# Shaping a minibinder for a clostridial HEPN domain protein

Our target is a HEPN domain-containing protein from Clostridia, possibly a single domain of it. The site we are looking at is mostly helical, with tyrosines and small polar side chains lying among lysines.

Here is the target: MDEKIITLSKYRLQKAKEDLEAAKLNFENKLFKASINRSYYAIFHGIRAVNAIKQFDSKKHSGVISYFNQNFIHTGIFDKNVYKLITSAYKIREKSDYDDFYIATKEEAEKQLKNAEKFLLIIEEYLNKKVYYDTL

And here is our starting binder, with 70 residues and three helices: DEDDDDLDDEVVDIMSEFWDELAKINQDDDLDDDERDKEEIRFAIEFFAKNGDNPKVAEMLKIAINLILQ

A model of the two together, with the target as the first chain:
Amino acid sequence: MDEKIITLSKYRLQKAKEDLEAAKLNFENKLFKASINRSYYAIFHGIRAVNAIKQFDSKKHSGVISYFNQNFIHTGIFDKNVYKLITSAYKIREKSDYDDFYIATKEEAEKQLKNAEKFLLIIEEYLNKKVYYDTL
Amino acid sequence: DEDDDDLDDEVVDIMSEFWDELAKINQDDDLDDDERDKEEIRFAIEFFAKNGDNPKVAEMLKIAINLILQ
């Protein structure tokens, strides 16, 4: 695999981890909407890190998510529970950003933070074991 | 009563097929960006007509359409 592809994937995974840390900090400071937003972007950039292996990217979130589902979930590489983590994050982020009556709770933000943590652990394990290992 | 637990395997399977077909449209190099956007919406509406009897699928498709419009 081209080293530039691996470098891009690792860069995107690092961005995902930075978003996760931002989600944790926002949660700790009781900024629950911001925490939910950062939890979603942690997952989103994790998806982009995996899609980079296939040299795919999209300027649309729907393109990024649809490609991941087609090539990594529907194929059985990741379990259907991974899809549920992504869907929950997008659904709540949509509600939080665009529903004027939505009140972000601690419970919702904590769930999304834990989901983003779980998602990134799953993604990183896959990338280290199946992808990044080949470049050592 | 977690929202994540509201997505049973049937809903996940239906939505997985939706994203699979959407990915084909997103990757269609014969269309320009505006044509792809229109085709994605047309497909989503057609898919909703076929599968929207399930209330959870209908909810997920409305959310997906909003994502496509962004």

All the structures are computed models of the two proteins together, so every outcome is a prediction rather than a measurement. Each variant makes changes to the binder and is compared with the best design so far, which we call the incumbent.

## 1. Glu2 to Gln

We begin with Glu2 to Gln, and predicted binding is about the same. Neither side chain, out in the binder's opening loop, holds a steady contact with the target. The starting design remains the incumbent.

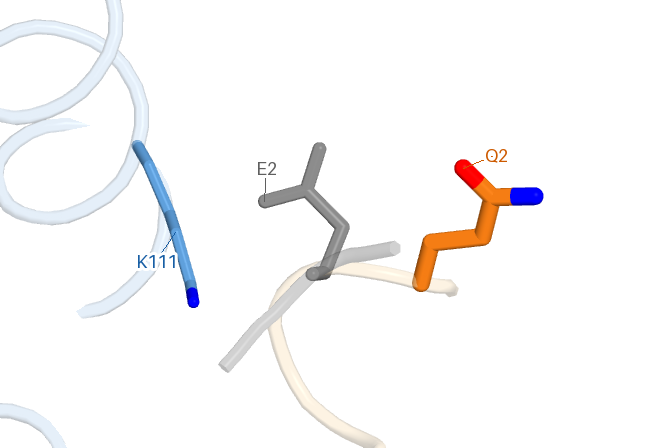
Glu2 to Gln, with the old side chain in gray, the new one in orange and target Lys111 in blue. Here and below, any dashes link polar atoms that lie close in one sampled model; the description keeps to bonds found in a majority of the models.

## 2. Val12 to Trp, Gln27 to Asn, Asp33 to Asn

Together, Val12 to Trp, Gln27 to Asn and Asp33 to Asn rank level with the incumbent. In helix 1, Trp12 still lies against target Lys80 and Tyr83 but trades Lys84 for Ile73, while Asn27 loses the hydrogen bond to target Gln70. Position 33, in helix 2, has no steady contact either way. Gains and losses may cancel, and we keep none of these changes.

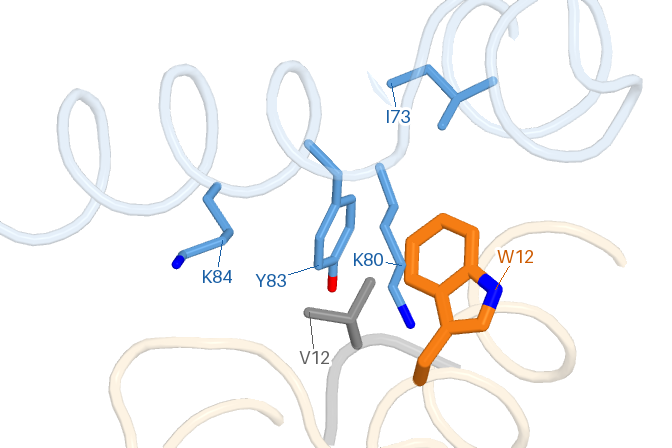
Val12 to Trp, beside target Ile73, Lys80, Tyr83 and Lys84.

## 3. Asn66 to Gln

Changing Asn66 to Gln in helix 3 makes little difference in silico. Asparagine hydrogen-bonds to target Glu94, whereas the longer glutamine only grazes it, so that bond appears dispensable. The incumbent stands.

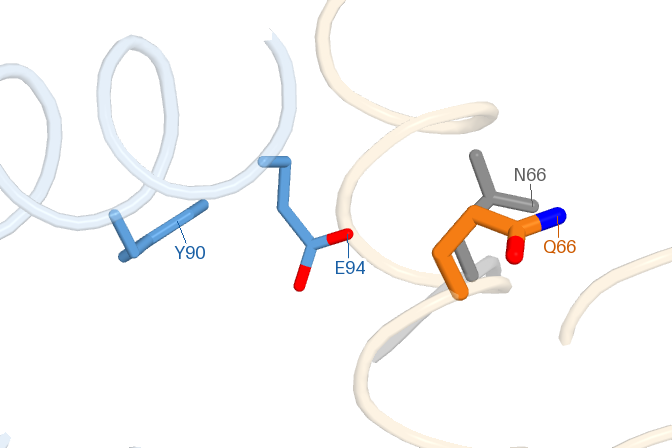
Asn66 to Gln, with target Tyr90 and Glu94.

## 4. Ser16 to Asn

Ser16 to Asn, in helix 1, ranks lower. Serine just brushes target His74, and with asparagine the model cannot place the binder reliably, leaving us no contacts to explain the loss.

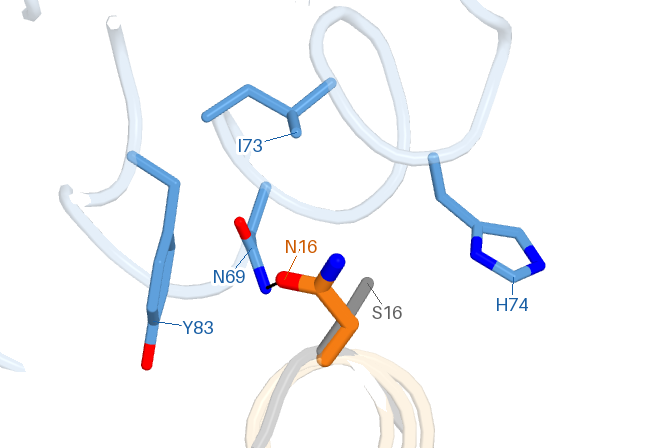
Ser16 to Asn, with target Asn69, Ile73, His74 and Tyr83.

## 5. Met15 to Glu

Next door, Met15 to Glu gives a predicted loss. Methionine rests against target Tyr83. The variant's placement is uncertain, but a charged carboxylate is plausibly a poor substitute for a nonpolar chain beside that ring.

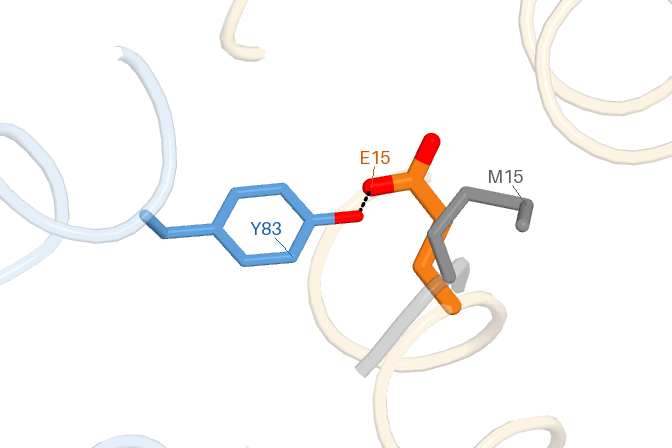
Met15 to Glu, with target Tyr83.

## 6. Asp20 to Tyr

With Asp20 to Tyr, the modelled interface improves. This helix 1 position still meets target Gln70 and His74, although its hydrogen bond to the histidine goes, as does the salt bridge from binder Glu59 to target Lys91. A broad ring may cover this surface better than a short acid. We carry Tyr20 forward.

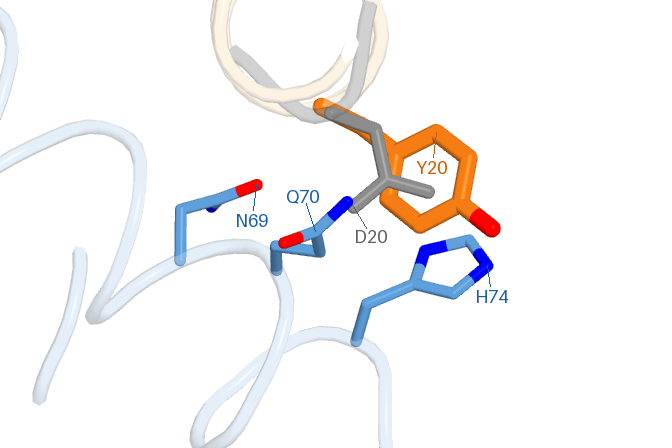
Asp20 to Tyr, beside target Asn69, Gln70 and His74.

## 7. Ile68 to Gln

Predicted binding is weaker after Ile68 to Gln, at the end of helix 3. The backbone hydrogen bond with target Lys60 disappears, and glutamine only skims Lys60 and Ser62. Perhaps isoleucine helps hold the helix end in position.

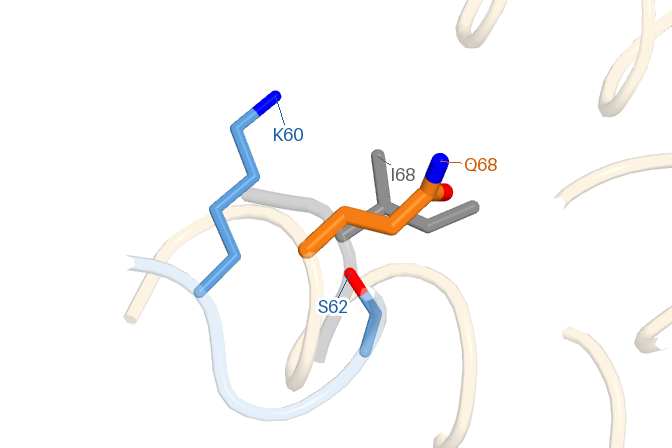
Ile68 to Gln, with target Lys60 and Ser62.

## 8. Met60 to Phe

Met60 to Phe, also in helix 3, leaves the ranking essentially unchanged. Methionine touches target Thr87, Tyr90 and Lys91, and the ring keeps Thr87 and Lys91. Either nonpolar side chain seems to serve, and methionine stays.

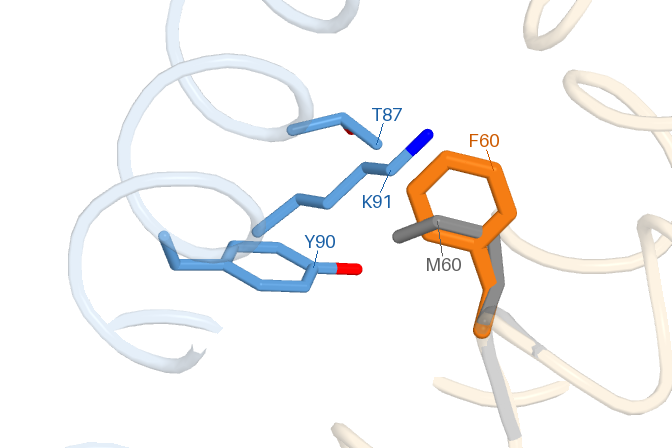
Met60 to Phe, with target Thr87, Tyr90 and Lys91.

## 9. Ser16 to Leu

Ser16 to Leu brings a large predicted gain. In the incumbent, serine hydrogen-bonds to target Asn69, whereas leucine nestles among Asn69, Ile73 and Tyr83. Binder Trp19 meanwhile loses contact with target Ile65 and Tyr83. Recall that asparagine, similar in size to leucine, ranks lower than serine, which suggests that nonpolar character is what counts. Leu16 joins the incumbent.

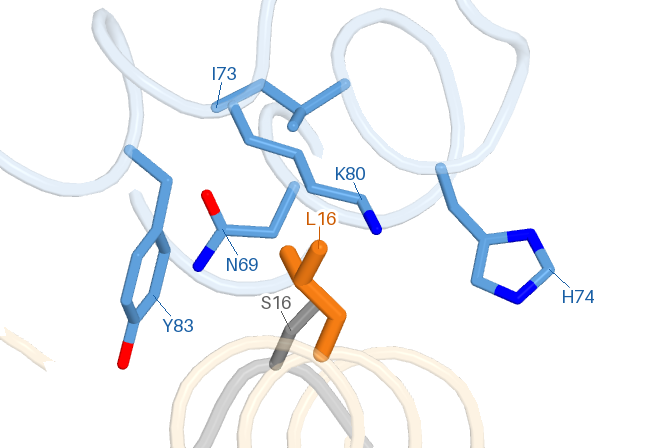
Ser16 to Leu, among target Asn69, Ile73, His74, Lys80 and Tyr83.

## 10. Leu16 to Lys

Leu16 to Lys ranks far lower. Lysine still reaches target Ile73 and Tyr83 but loses Asn69. It probably pays heavily for bringing a charge out of water and onto this hydrophobic patch, in keeping with the other changes here.

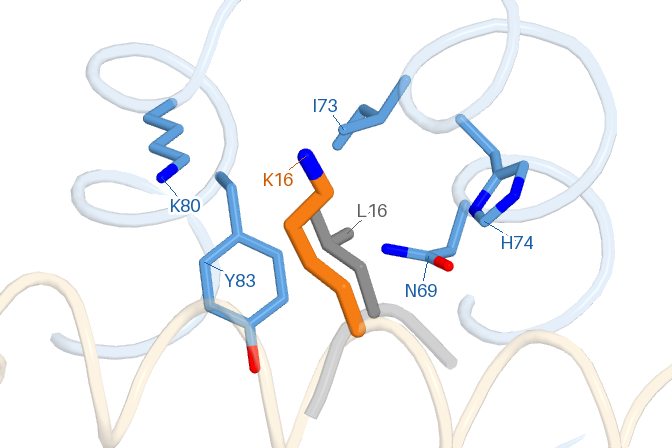
Leu16 to Lys, among target Asn69, Ile73, His74, Lys80 and Tyr83.

## 11. Gln27 to Phe

With Gln27 to Phe, the modelled interface deteriorates sharply. The ring contacts target Phe56, Tyr67 and Gln70 but cannot supply glutamine's hydrogen bond to Gln70. Variant 2, with its several changes, loses that bond at no net cost, so the ring's bulk or nonpolar character may matter more.

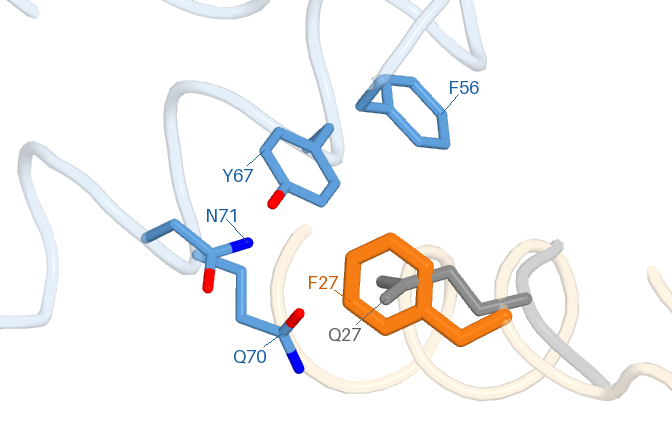
Gln27 to Phe, beside target Phe56, Tyr67, Gln70 and Asn71.

## 12. Asp37 to Glu

In helix 2, Asp37 to Glu performs about as well as the incumbent in silico. Both acids form a salt bridge with target Lys60, whose flexible side chain presumably accommodates the extra length. We stay with aspartate.

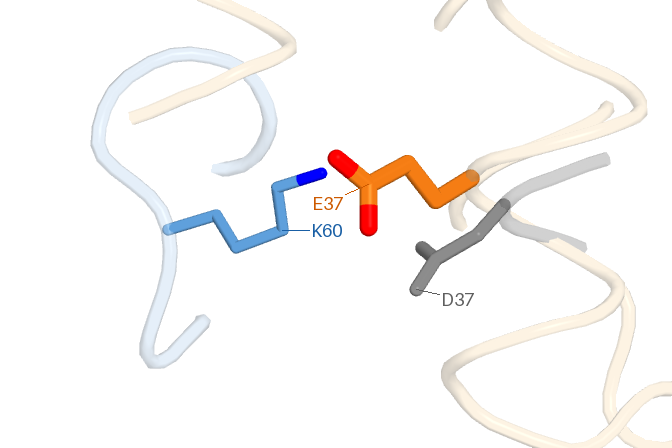
Asp37 to Glu, with target Lys60.

## 13. Leu67 to Trp

Leu67 to Trp underperforms in silico by a wide margin. From helix 3, leucine sits against target Ser62 and Tyr90. Tryptophan leaves Ser62, reaches His61 and Ile65, and adds a backbone hydrogen bond with Tyr90. Elsewhere, binder Tyr20 loses its backbone hydrogen bond with target Gln70, a hint that the large ring shifts the whole binder.

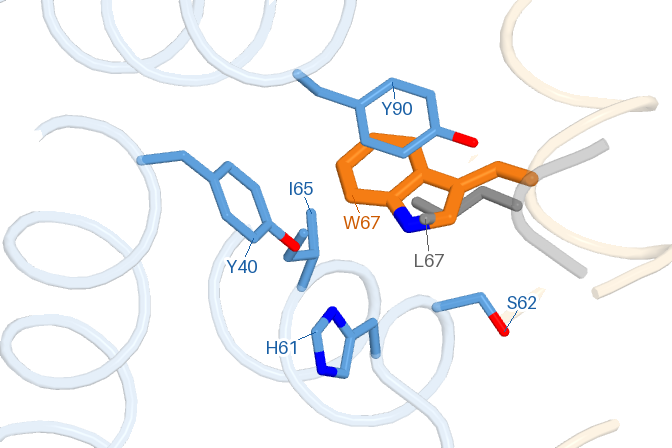
Leu67 to Trp, among target Tyr40, His61, Ser62, Ile65 and Tyr90.

## 14. Asp4 to Ile, Asp13 to Tyr, Leu67 to Lys

Combining Asp4 to Ile, Asp13 to Tyr and Leu67 to Lys produces a large predicted loss. In the opening loop, Ile4 trades a hydrogen bond to target Ser88 for packing around it. In helix 1, Tyr13 touches target Lys80 but forfeits the salt bridge. Lys67 hydrogen-bonds to target Tyr40, yet puts a positive charge near target Arg93. Repulsion is a reasonable suspect, though we cannot single out any one change.

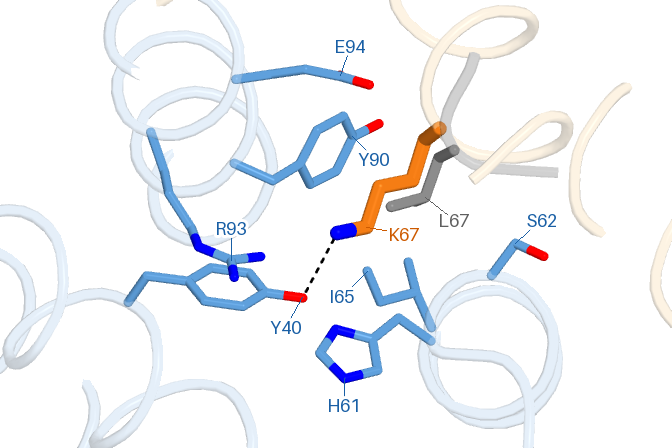
Leu67 to Lys, with target residues including Tyr40, His61, Tyr90 and Arg93.

## 15. Asp5 to Glu

Predicted binding holds steady with Asp5 to Glu. Both acids make only glancing contact from the opening loop with target Lys84 and Lys111, and glutamate also brushes Asn115. The incumbent is retained.

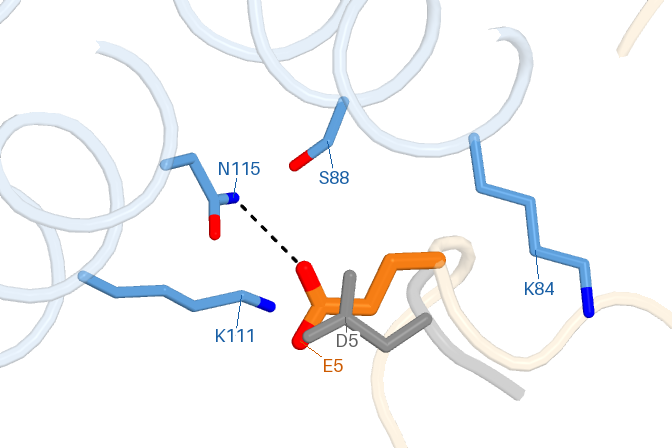
Asp5 to Glu, with target Lys84, Ser88, Lys111 and Asn115.

## 16. Ala23 to Asp

Ala23 to Asp makes predicted binding much weaker. Alanine tucks against target Ser66 and Gln70 from helix 1. Aspartate adds contact with target Tyr67 and a hydrogen bond to Asn71, but binder Tyr20 and Gln27 both lose their hydrogen bonds with target Gln70, and Tyr20 leaves target His74. A larger, charged residue here seems to unsettle its neighbours.

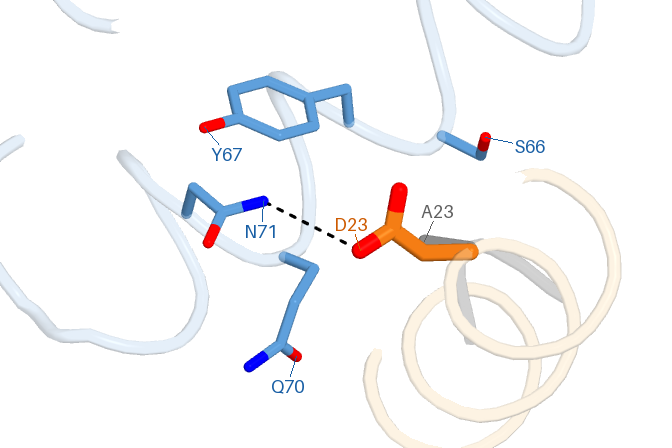
Ala23 to Asp, beside target Ser66, Tyr67, Gln70 and Asn71.

## 17. Leu22 to Phe, Lys24 to Phe, Ile63 to Leu

The variant with Leu22 to Phe, Lys24 to Phe and Ile63 to Leu ranks higher. In helix 1, Phe22 settles against target Ser62 and Ser66, where leucine hardly reaches Ser66, while position 24 still only grazes target Gln70. In helix 3, Leu63 keeps isoleucine's contacts with target Tyr90 and Lys91. Binder Met15 also regains target Tyr83. The added packing may help, but we cannot divide the credit, and all three changes go forward.

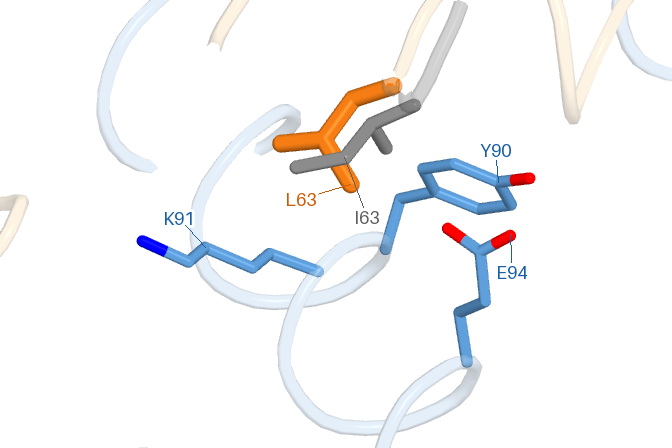
Ile63 to Leu, with target Tyr90, Lys91 and Glu94.

## The final design and what the target wants

That brings us to our best design, which carries Leu16, Tyr20, Phe22, Phe24 and Leu63 and far outperforms the start in silico.

Here is its sequence: DEDDDDLDDEVVDIMLEFWYEFAFINQDDDLDDDERDKEEIRFAIEFFAKNGDNPKVAEMLKLAINLILQ

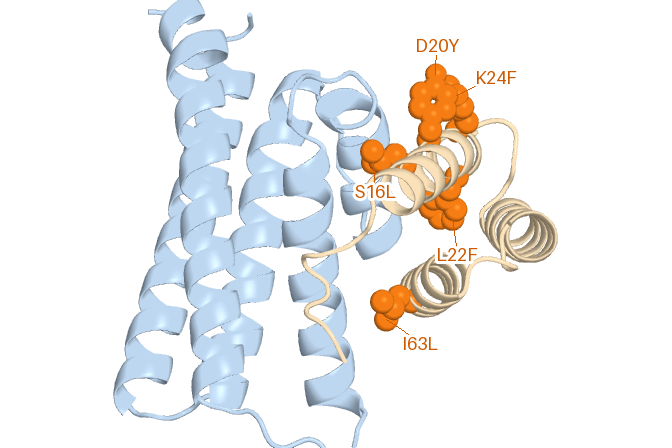
The final complex, with the target in pale blue, the binder in pale orange and side chains that differ from the start as orange spheres.

So what should you take away? The predictions favor a helix 1 with a largely nonpolar face. The clearest preferences are leucine at 16, against target Ile73 and Tyr83, and tyrosine at 20, over target Gln70 and His74. Around them, the favored binder has Val12, Met15, Trp19 and Phe22, a small alanine at 23 and a polar amide at 27.

On helix 3, the models favor medium-sized aliphatic residues at 63 and 67, against target Tyr90, and isoleucine at 68. Binder acids complete the modelled interface: Asp13 pairs with target Lys80, Asp37 and Glu40 with target Lys60, and Glu59 with target Lys91.

The predictions argue against an acid at binder position 15 or 23, a polar or charged residue at 16, glutamine at 68, a bulky ring at 27 or 67 and, less certainly, a positive charge near target Arg93. They favor side chains that match the local chemistry and fit the available room, even over larger ones that touch more of the target.